# Interface mutations in a nanobody designed against a CYTH domain-containing protein

An isoleucine on a helix of the target, a CYTH domain-containing protein from Nitrospirota, lies where the nanobody's CDR2 and CDR3 loops meet. Beside it, a target strand pairs with the CDR3 backbone, and a proline-bearing loop faces CDR1. All structures and binding effects described here are computed, and none is measured.

Target sequence: MSAAPLIFRKNTLIEKHQIEGNDPPGRSFSRAVLITRTATGYTAKAQYESVVVETPSLPTIAEALRHLAGQLQKIGFRRLRTRLNFRGKKYYAEKEPWVDYPDPA

Starting nanobody: EVQLLESGGGLVQPGGSLRLSCAASGFIIKYYAMSWVRQAPGKGPEWVSGILPNPSLTYYADSVQGRFTISRDNSKNTLYLQMNSLRAEDTAVYYCARPRLIINSNDRIILIEESRGQGTLVTVSS

Backbone model:
Amino acid sequence: MSAAPLIFRKNTLIEKHQIEGNDPPGRSFSRAVLITRTATGYTAKAQYESVVVETPSLPTIAEALRHLAGQLQKIGFRRLRTRLNFRGKKYYAEKEPWVDYPDPA
Amino acid sequence: EVQLLESGGGLVQPGGSLRLSCAASGFIIKYYAMSWVRQAPGKGPEWVSGILPNPSLTYYADSVQGRFTISRDNSKNTLYLQMNSLRAEDTAVYYCARPRLIINSNDRIILIEESRGQGTLVTVSS
């Protein structure tokens, strides 16, 4: 039996979620969160105007989303919630539940 | 069109103070991270200070911490840098900038990729 070739997993966009809430000055916003599969888990990335956030690779999509919400909360975003919009090319959106991320104390 | 106009530079003795101003147009300053960058003669640019849309979130290079204060007046669409206890090594052209705000995978806040003005010269000399 020959040795299997060394496989380097390329990062792959697998899902898009919607994130909503209020920016630090208090304006409502809605943006995409891109979920990428990595060799060691999942990353979440979002951009809102000149703000870009990206998480470490985390074991689950839920953990990546929670971490991303925490990053935004640290710079003053509030009332955050997410909802699955796309998995691959399939659209989900309005029938998916919102996941809320309670504001920090 | 984004425009940034710095003013308030000049000649000052060591230990003195200056306040720099940056008038912004083409965008509403309160919604953006803003920063000051300086460039001393013969050297590359050095980030000095930044302020986030939440104005309580301010950041300073170690070389200026405790001496400089970044602030803004949203009603005048203007950014400020109060510089106290000035030293000869603070001599530079100071630029106002609107950076991209990045929170990287180590949860560090990074301000990069800037639109900036023409600058204002600060000379600290006896």
């Amino acid at each position: 039996m020959s040795a299997a070739p060394l496989i380097f997993r390329k990062n792959t966009l697998i899902e898009k979620h919607q994130i909503e809430g209020n920016d630090p000055p208090g304006r409502s916003f809605s943006r995409a969160v891109l979920i990428t599969r990595t060799a060691t888990g999942y990353t979440a990335k979002a951009q809102y105007e000149s703000v870009v956030v990206e998480t470490p690779s985390l074991p689950t999509i839920a953990e990546a989303l929670r971490h991303l919400a925490g990053q935004l909360q640290k710079i003053g975003f509030r009332r955050l919630r997410t909802r699955l919009n796309f998995r691959g090319k399939k659209y989900y959106a309005e029938k998916e539940p919102w996941v809320d991320y309670p504001d920090p104390a | 069109e984004v425009q940034l106009l710095e003013s308030g530079g000049g000649l000052v003795q060591p230990g003195g103070s200056l306040r720099l101003s940056c008038a912004a147009s083409g965008f509403i300053i309160k919604y953006y991270a803003m920063s000051w960058v300086r460039q001393a003669p013969g050297k590359g640019p050095e980030w000095v200070s930044g302020i986030l849309p939440n104005p309580s979130l301010t950041y300073y290079a170690d070389s200026v911490q405790g001496r400089f204060t970044i602030s803004r007046d949203n009603s005048k669409n203007t950014l400020y840098l109060q510089m106290n206890s000035l030293r000869a090594e603070d001599t530079a052209v100071y630029y106002c900038a609107r950076p991209r705000l990045i929170i990287n995978s180590n949860d560090r806040i990074i301000l990069i990729e800037e639109s900036r003005g023409q600058g204002t010269l600060v000379t600290v000399s006896s």

Residues are numbered sequentially along each chain, not by an antibody scheme. Each step mutates the template, the best design so far, and is compared with it. Mutations carry forward only where stated.

## The CDR3 strand and its surroundings

Step 1 puts tyrosine in place of binder Leu101, which forms backbone hydrogen bonds with target Ser50 and Val52 and rests against Val51. The mutation is predicted to decrease affinity. The variant cannot be placed reliably on the target, possibly because a rigid aromatic ring fits poorly in the space leucine occupies.

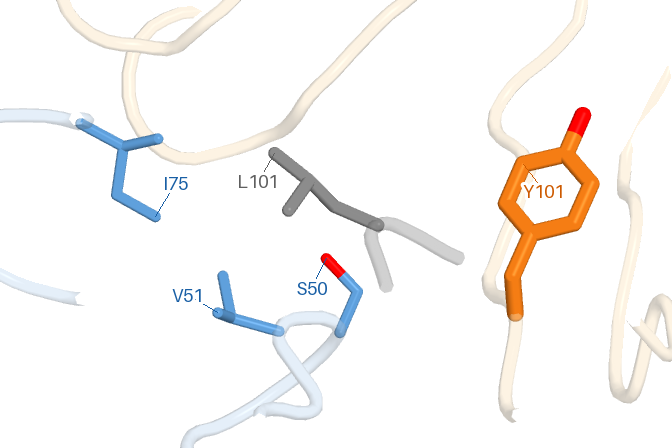
Tyrosine in place of Leu101, overlaid on the template's pose near target Ser50, Val51 and Ile75, with the old side chain gray, the new one orange and target residues blue. The close-ups each come from a single predicted structure, whose polar contacts are dashed; some don't hold up in repeat predictions, and the text doesn't count them.

Step 2 introduces aspartate in place of Asn54, which grazes target Pro24 and Ile75, and threonine in place of Ser105, which grazes target Glu54, Thr55 and Pro56. The pair is expected to raise affinity, and both mutations enter the template. Binder Asp54 remains peripheral, adding a faint contact with target Gly76, while Thr105 settles against target Glu54 and Thr55. Threonine's extra methyl group may improve packing, although neither mutation is tested alone.

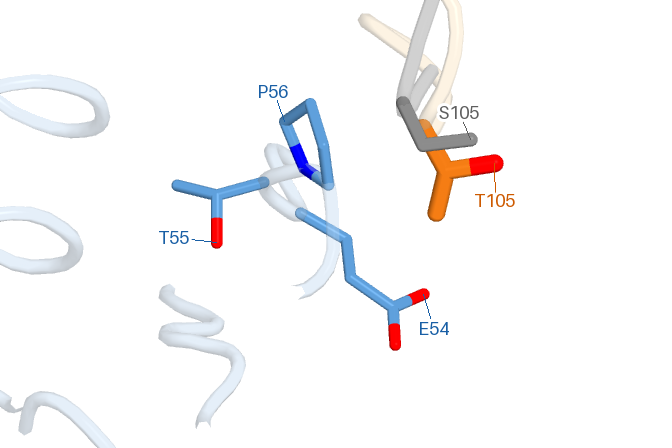
Threonine in place of Ser105, beside target Glu54, Thr55 and Pro56.

Step 3 combines valine in place of Ile102, which lightly contacts target Val52, with glycine in place of Asp107, which hydrogen-bonds to target His67 and Gln71 and leans on the histidine. Predicted binding falls far behind the template's. No dependable arrangement emerges. Losing the carboxylate's bonds to the helix is a plausible cause, but the valine may contribute.

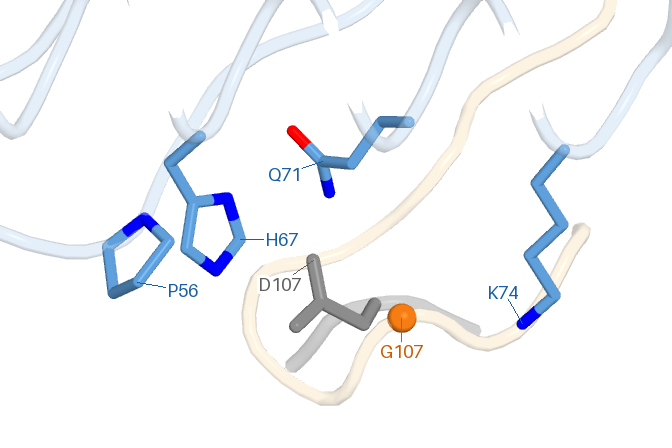
Glycine in place of Asp107, with target Pro56, His67, Gln71 and Lys74.

Step 4 again puts glycine in place of Asp107, now with aspartate in place of Pro99, which skims target Ser50. The modeled complex is destabilized. The Gly107 backbone hydrogen-bonds to target Lys74, and binder Lys30 gains contact with target Pro25, but the bonds to target His67 and Gln71 are gone. The gains may not offset that loss, though the two mutations' effects cannot be separated.

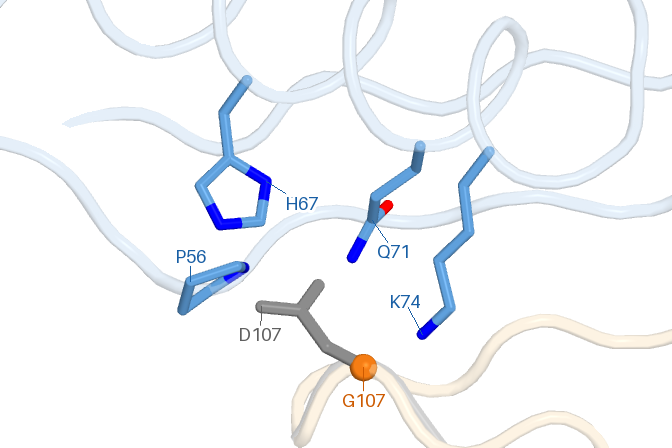
Glycine in place of Asp107 in the step 4 variant, near target Pro56, His67, Gln71 and Lys74.

Step 5 puts leucine in place of Asn104, which has only marginal contact with target Glu54 and Gln71. This mutation greatly decreases predicted affinity, and the binding mode becomes uncertain. Such sparse contacts do not explain the loss; asparagine might help shape the loop.

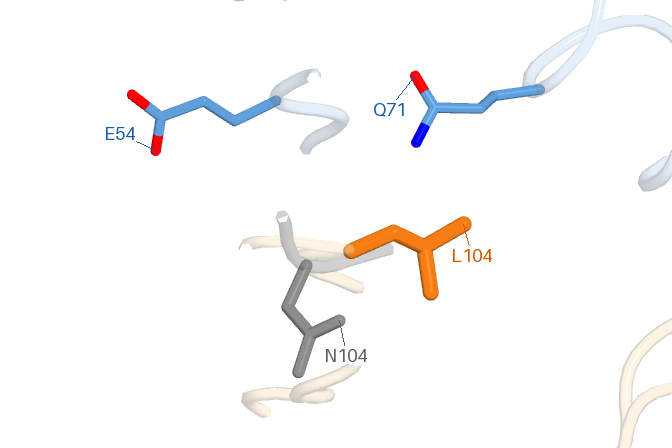
Leucine in place of Asn104, near target Glu54 and Gln71.

Step 6 puts phenylalanine in place of Ile103, whose backbone pairs with target Val52 and Glu54 and whose side chain sits among target Val53, Gln71 and Ile75. Phenylalanine is expected to lower affinity sharply. The model yields no trustworthy placement, suggesting that the space between strand and helix demands a particular shape as well as hydrophobicity.

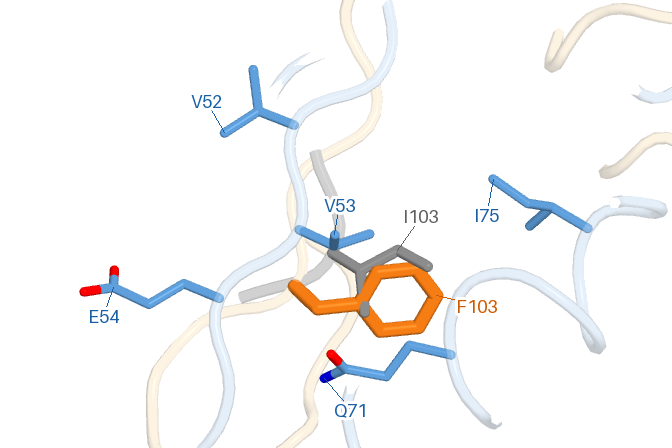
Phenylalanine in place of Ile103, with target Val52, Val53, Glu54, Gln71 and Ile75.

Step 7 pairs serine in place of Leu57, which lies against target Ile75, with leucine in place of Ile103, between the target's strand and helix. Computed binding trails that of the template by a wide margin, and the new contacts cannot be assigned. Serine removes nonpolar surface, while leucine shifts a side-chain branch point; either could be responsible.

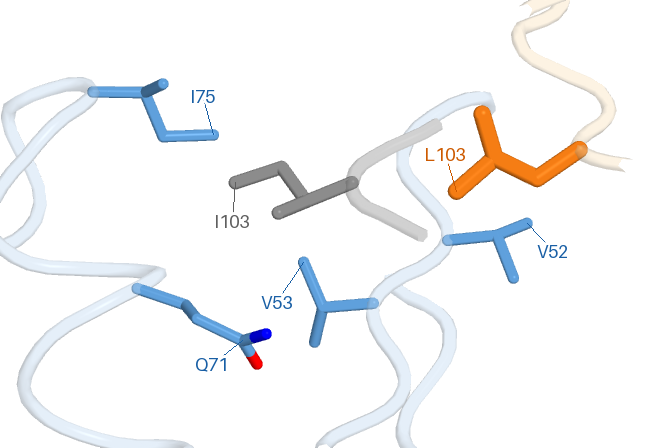
Leucine in place of Ile103, overlaid on the template's pose, with target Val52, Val53, Gln71 and Ile75.

Step 8 puts arginine in place of Leu101, which in this template touches both Val51 and Ile75 of the target. When arginine is modeled, the complex is strongly destabilized and has no well-defined geometry. A long, charged side chain is probably ill suited to these nonpolar neighbors.

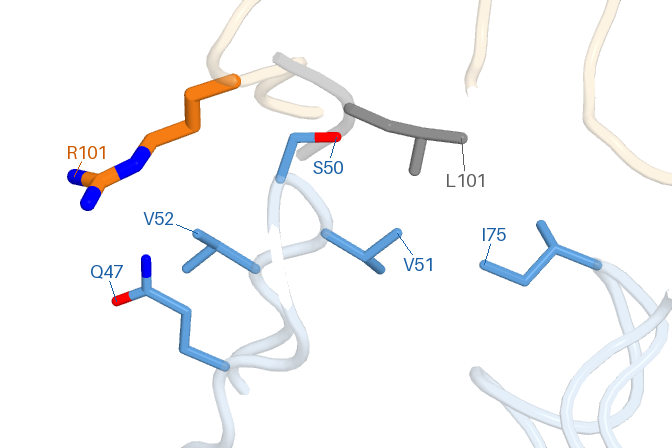
Arginine in place of Leu101, superposed on the template's pose, with target Gln47, Ser50, Val51, Val52 and Ile75.

## The CDR2 flank and the base of CDR3

Step 9 introduces isoleucine in place of Asp54, at the fringe of target Pro24, Ile75 and Gly76, and lysine in place of Leu57, which covers part of target Ile75. Together they greatly decrease predicted affinity, leaving the nanobody's position unresolved. A charge beside the target isoleucine may be costly, as may losing a turn-favoring aspartate from CDR2.

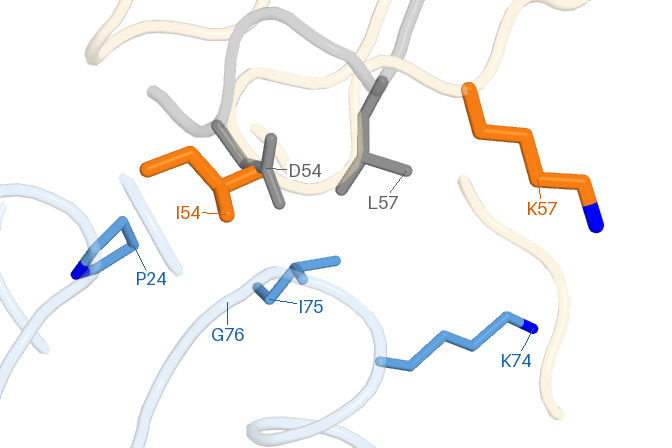
Isoleucine in place of Asp54 and lysine in place of Leu57, near target Pro24, Lys74, Ile75 and Gly76.

Step 10 puts threonine in place of Pro99, near target Ser50, and glutamine in place of Leu101, against target Val51 and Ile75. The combination is expected to lower affinity severely. No reliable complex is obtained. A polar amide on a nonpolar patch is a likely cause, though threonine's share is unknown.

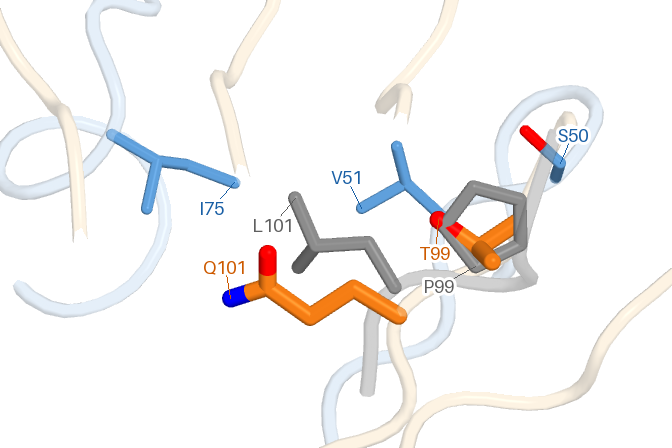
Glutamine in place of Leu101 and threonine in place of Pro99, overlaid on the template's pose, with target Ser50, Val51 and Ile75.

Step 11 puts asparagine in place of Pro99, which only brushes target Ser50. Predicted binding far surpasses that of the template, and the mutation is kept. Asn99 contacts the serine just as lightly, while binder Lys30 meets target Pro25, as it also does in step 4. Contacts therefore explain little of the gain. Asparagine may let the base of CDR3 settle more favorably; aspartate and threonine, tried only alongside other mutations, leave open whether simply removing proline suffices.

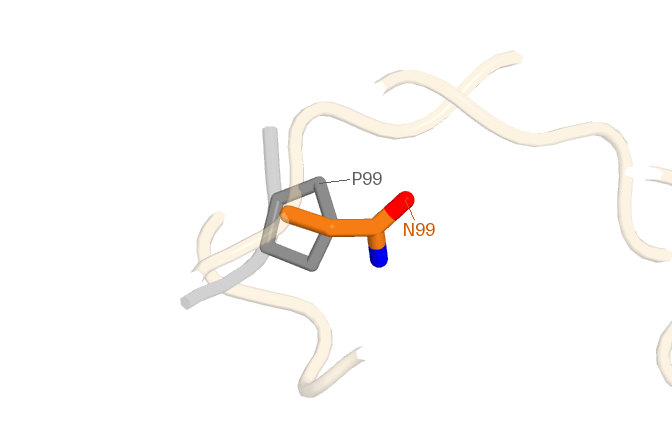
Asparagine in place of Pro99, with no target residue close enough to be drawn.

Step 12 puts methionine in place of Leu101, the neighbor of target Val51 and Ile75. The modeled complex loses stability. Met101 retains the backbone bonds to target Ser50 and Val52 and the contact with Ile75, but no longer presses against Val51. Taken with the earlier replacements, this suggests that the position needs leucine's compact, branched, nonpolar shape.

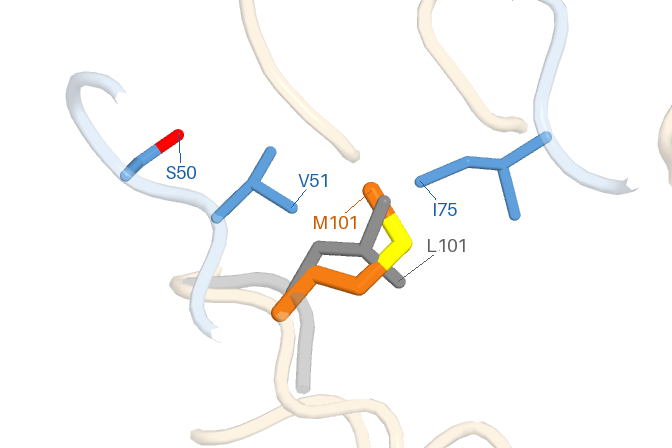
Methionine in place of Leu101, beside target Ser50, Val51 and Ile75.

Step 13 introduces isoleucine in place of both Leu57, which contacts target Ile75, and Thr105, which contacts target Glu54 and Thr55. The double mutation decreases computed affinity. Both new residues keep the same partners, so the contacts offer no explanation. Altered branching at 57 or the missing hydroxyl at 105 could matter.

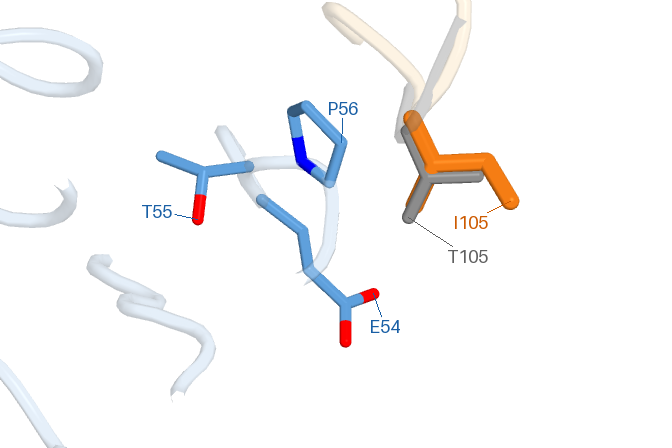
Isoleucine in place of Thr105, with target Glu54, Thr55 and Pro56.

## The target's proline loop and neighboring strand

Step 14 puts phenylalanine in place of Tyr31, a CDR1 residue lying against target Pro25 and Arg27. It is expected to leave affinity essentially intact, and the template keeps tyrosine. Phe31 has the same partners, implying that the hydroxyl contributes little.

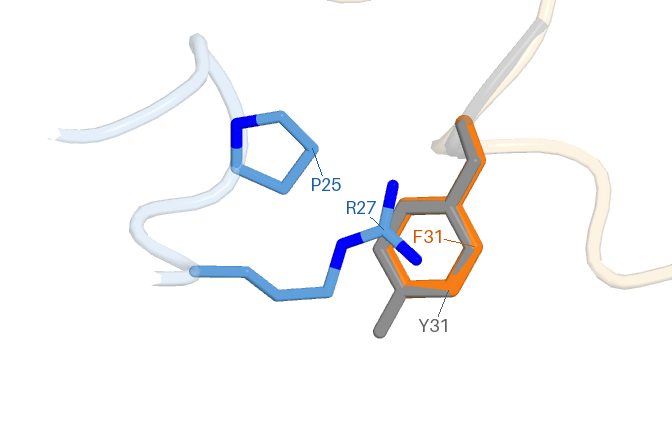
Phenylalanine in place of Tyr31, beside target Pro25 and Arg27.

Step 15 puts serine in place of Ile103, which nestles among target Val53, Gln71 and Ile75. Predicted binding lags far behind the template's, with no credible bound structure. Serine is probably too small and polar to fill this space. Since phenylalanine also fares badly, a close aliphatic fit appears important.

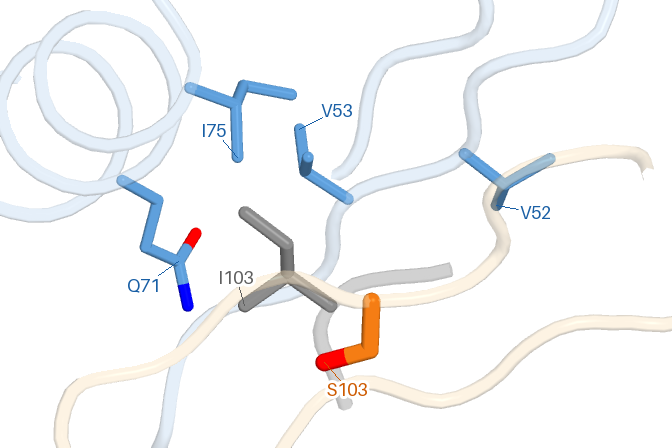
Serine in place of Ile103, superposed on the template's pose, with target Val52, Val53, Gln71 and Ile75.

Step 16 puts glutamine in place of binder Pro53, which rests on target Pro24 and Pro25. When glutamine is modeled, the complex is stabilized, and the variant becomes the template. Gln53 stays against target Pro24 but gives up the packing with Pro25, so the contacts do not account for the gain. Releasing proline's backbone constraint may help CDR2 adjust.

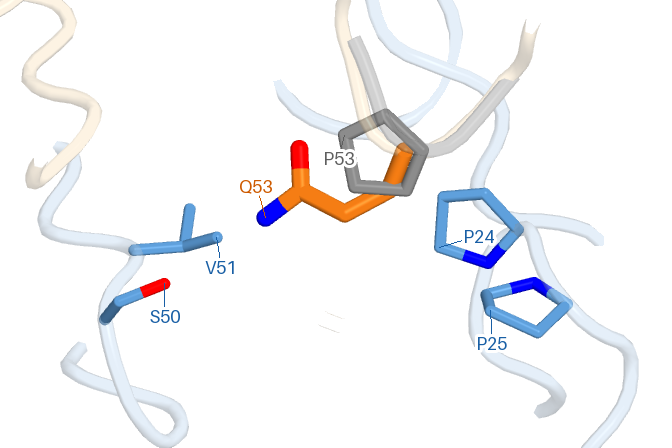
Glutamine in place of Pro53, with target Pro24, Pro25, Ser50 and Val51.

Step 17 puts asparagine in place of Tyr31, the partner of target Pro25 and Arg27. The mutation does not appreciably alter predicted affinity and is not retained. Asn31 keeps only the arginine contact, suggesting that the aromatic ring is dispensable here.

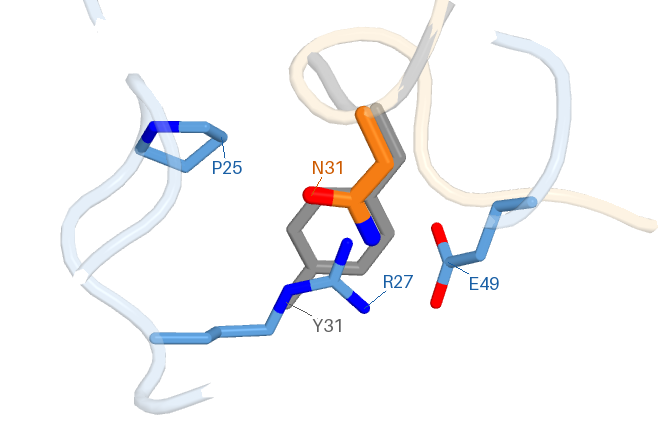
Asparagine in place of Tyr31, near target Pro25, Arg27 and Glu49.

## The whole interface

The best design is the step 16 variant, carrying glutamine in place of Pro53, aspartate in place of Asn54, asparagine in place of Pro99 and threonine in place of Ser105. It is predicted to bind far better than the starting nanobody, and its interface is modeled with confidence.

Final nanobody: EVQLLESGGGLVQPGGSLRLSCAASGFIIKYYAMSWVRQAPGKGPEWVSGILQDPSLTYYADSVQGRFTISRDNSKNTLYLQMNSLRAEDTAVYYCARNRLIINTNDRIILIEESRGQGTLVTVSS

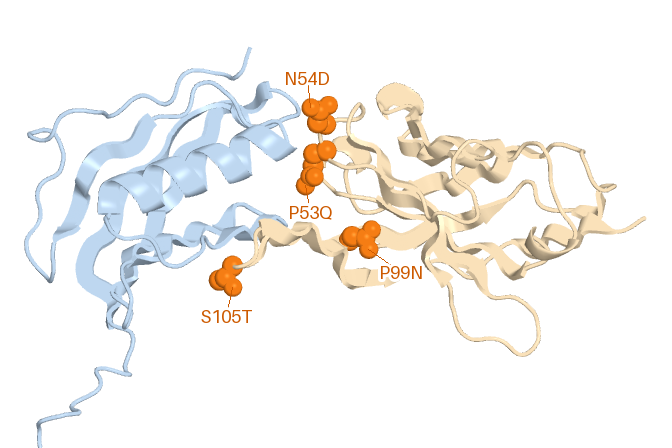
The final complex, with the target pale blue, the binder pale orange and side chains that differ from the start as orange spheres.

The predictions favor a binder whose CDR3 backbone pairs with target Ser50, Val52 and Glu54 while branched aliphatic side chains surround target Ile75. Binder Leu101 and Ile103 serve both purposes, with Leu52, Leu57 and Ile109 completing the cluster. Nearby, the favored designs keep binder Asp107 for hydrogen bonds to target His67 and Gln71, and retain Asn104 despite its slight contact.

The predicted gains lie around this core: asparagine at binder position 99, glutamine at 53, and aspartate at 54 together with threonine at 105. Position 31 accepts either an aromatic ring or a small amide. The predictions disfavor aromatic, charged or unbranched replacements at 101, bulky aromatic or small polar ones at 103, and leucine at 104. Replacing Leu57 or Asp107 also appears unfavorable, although that evidence comes only from paired mutations.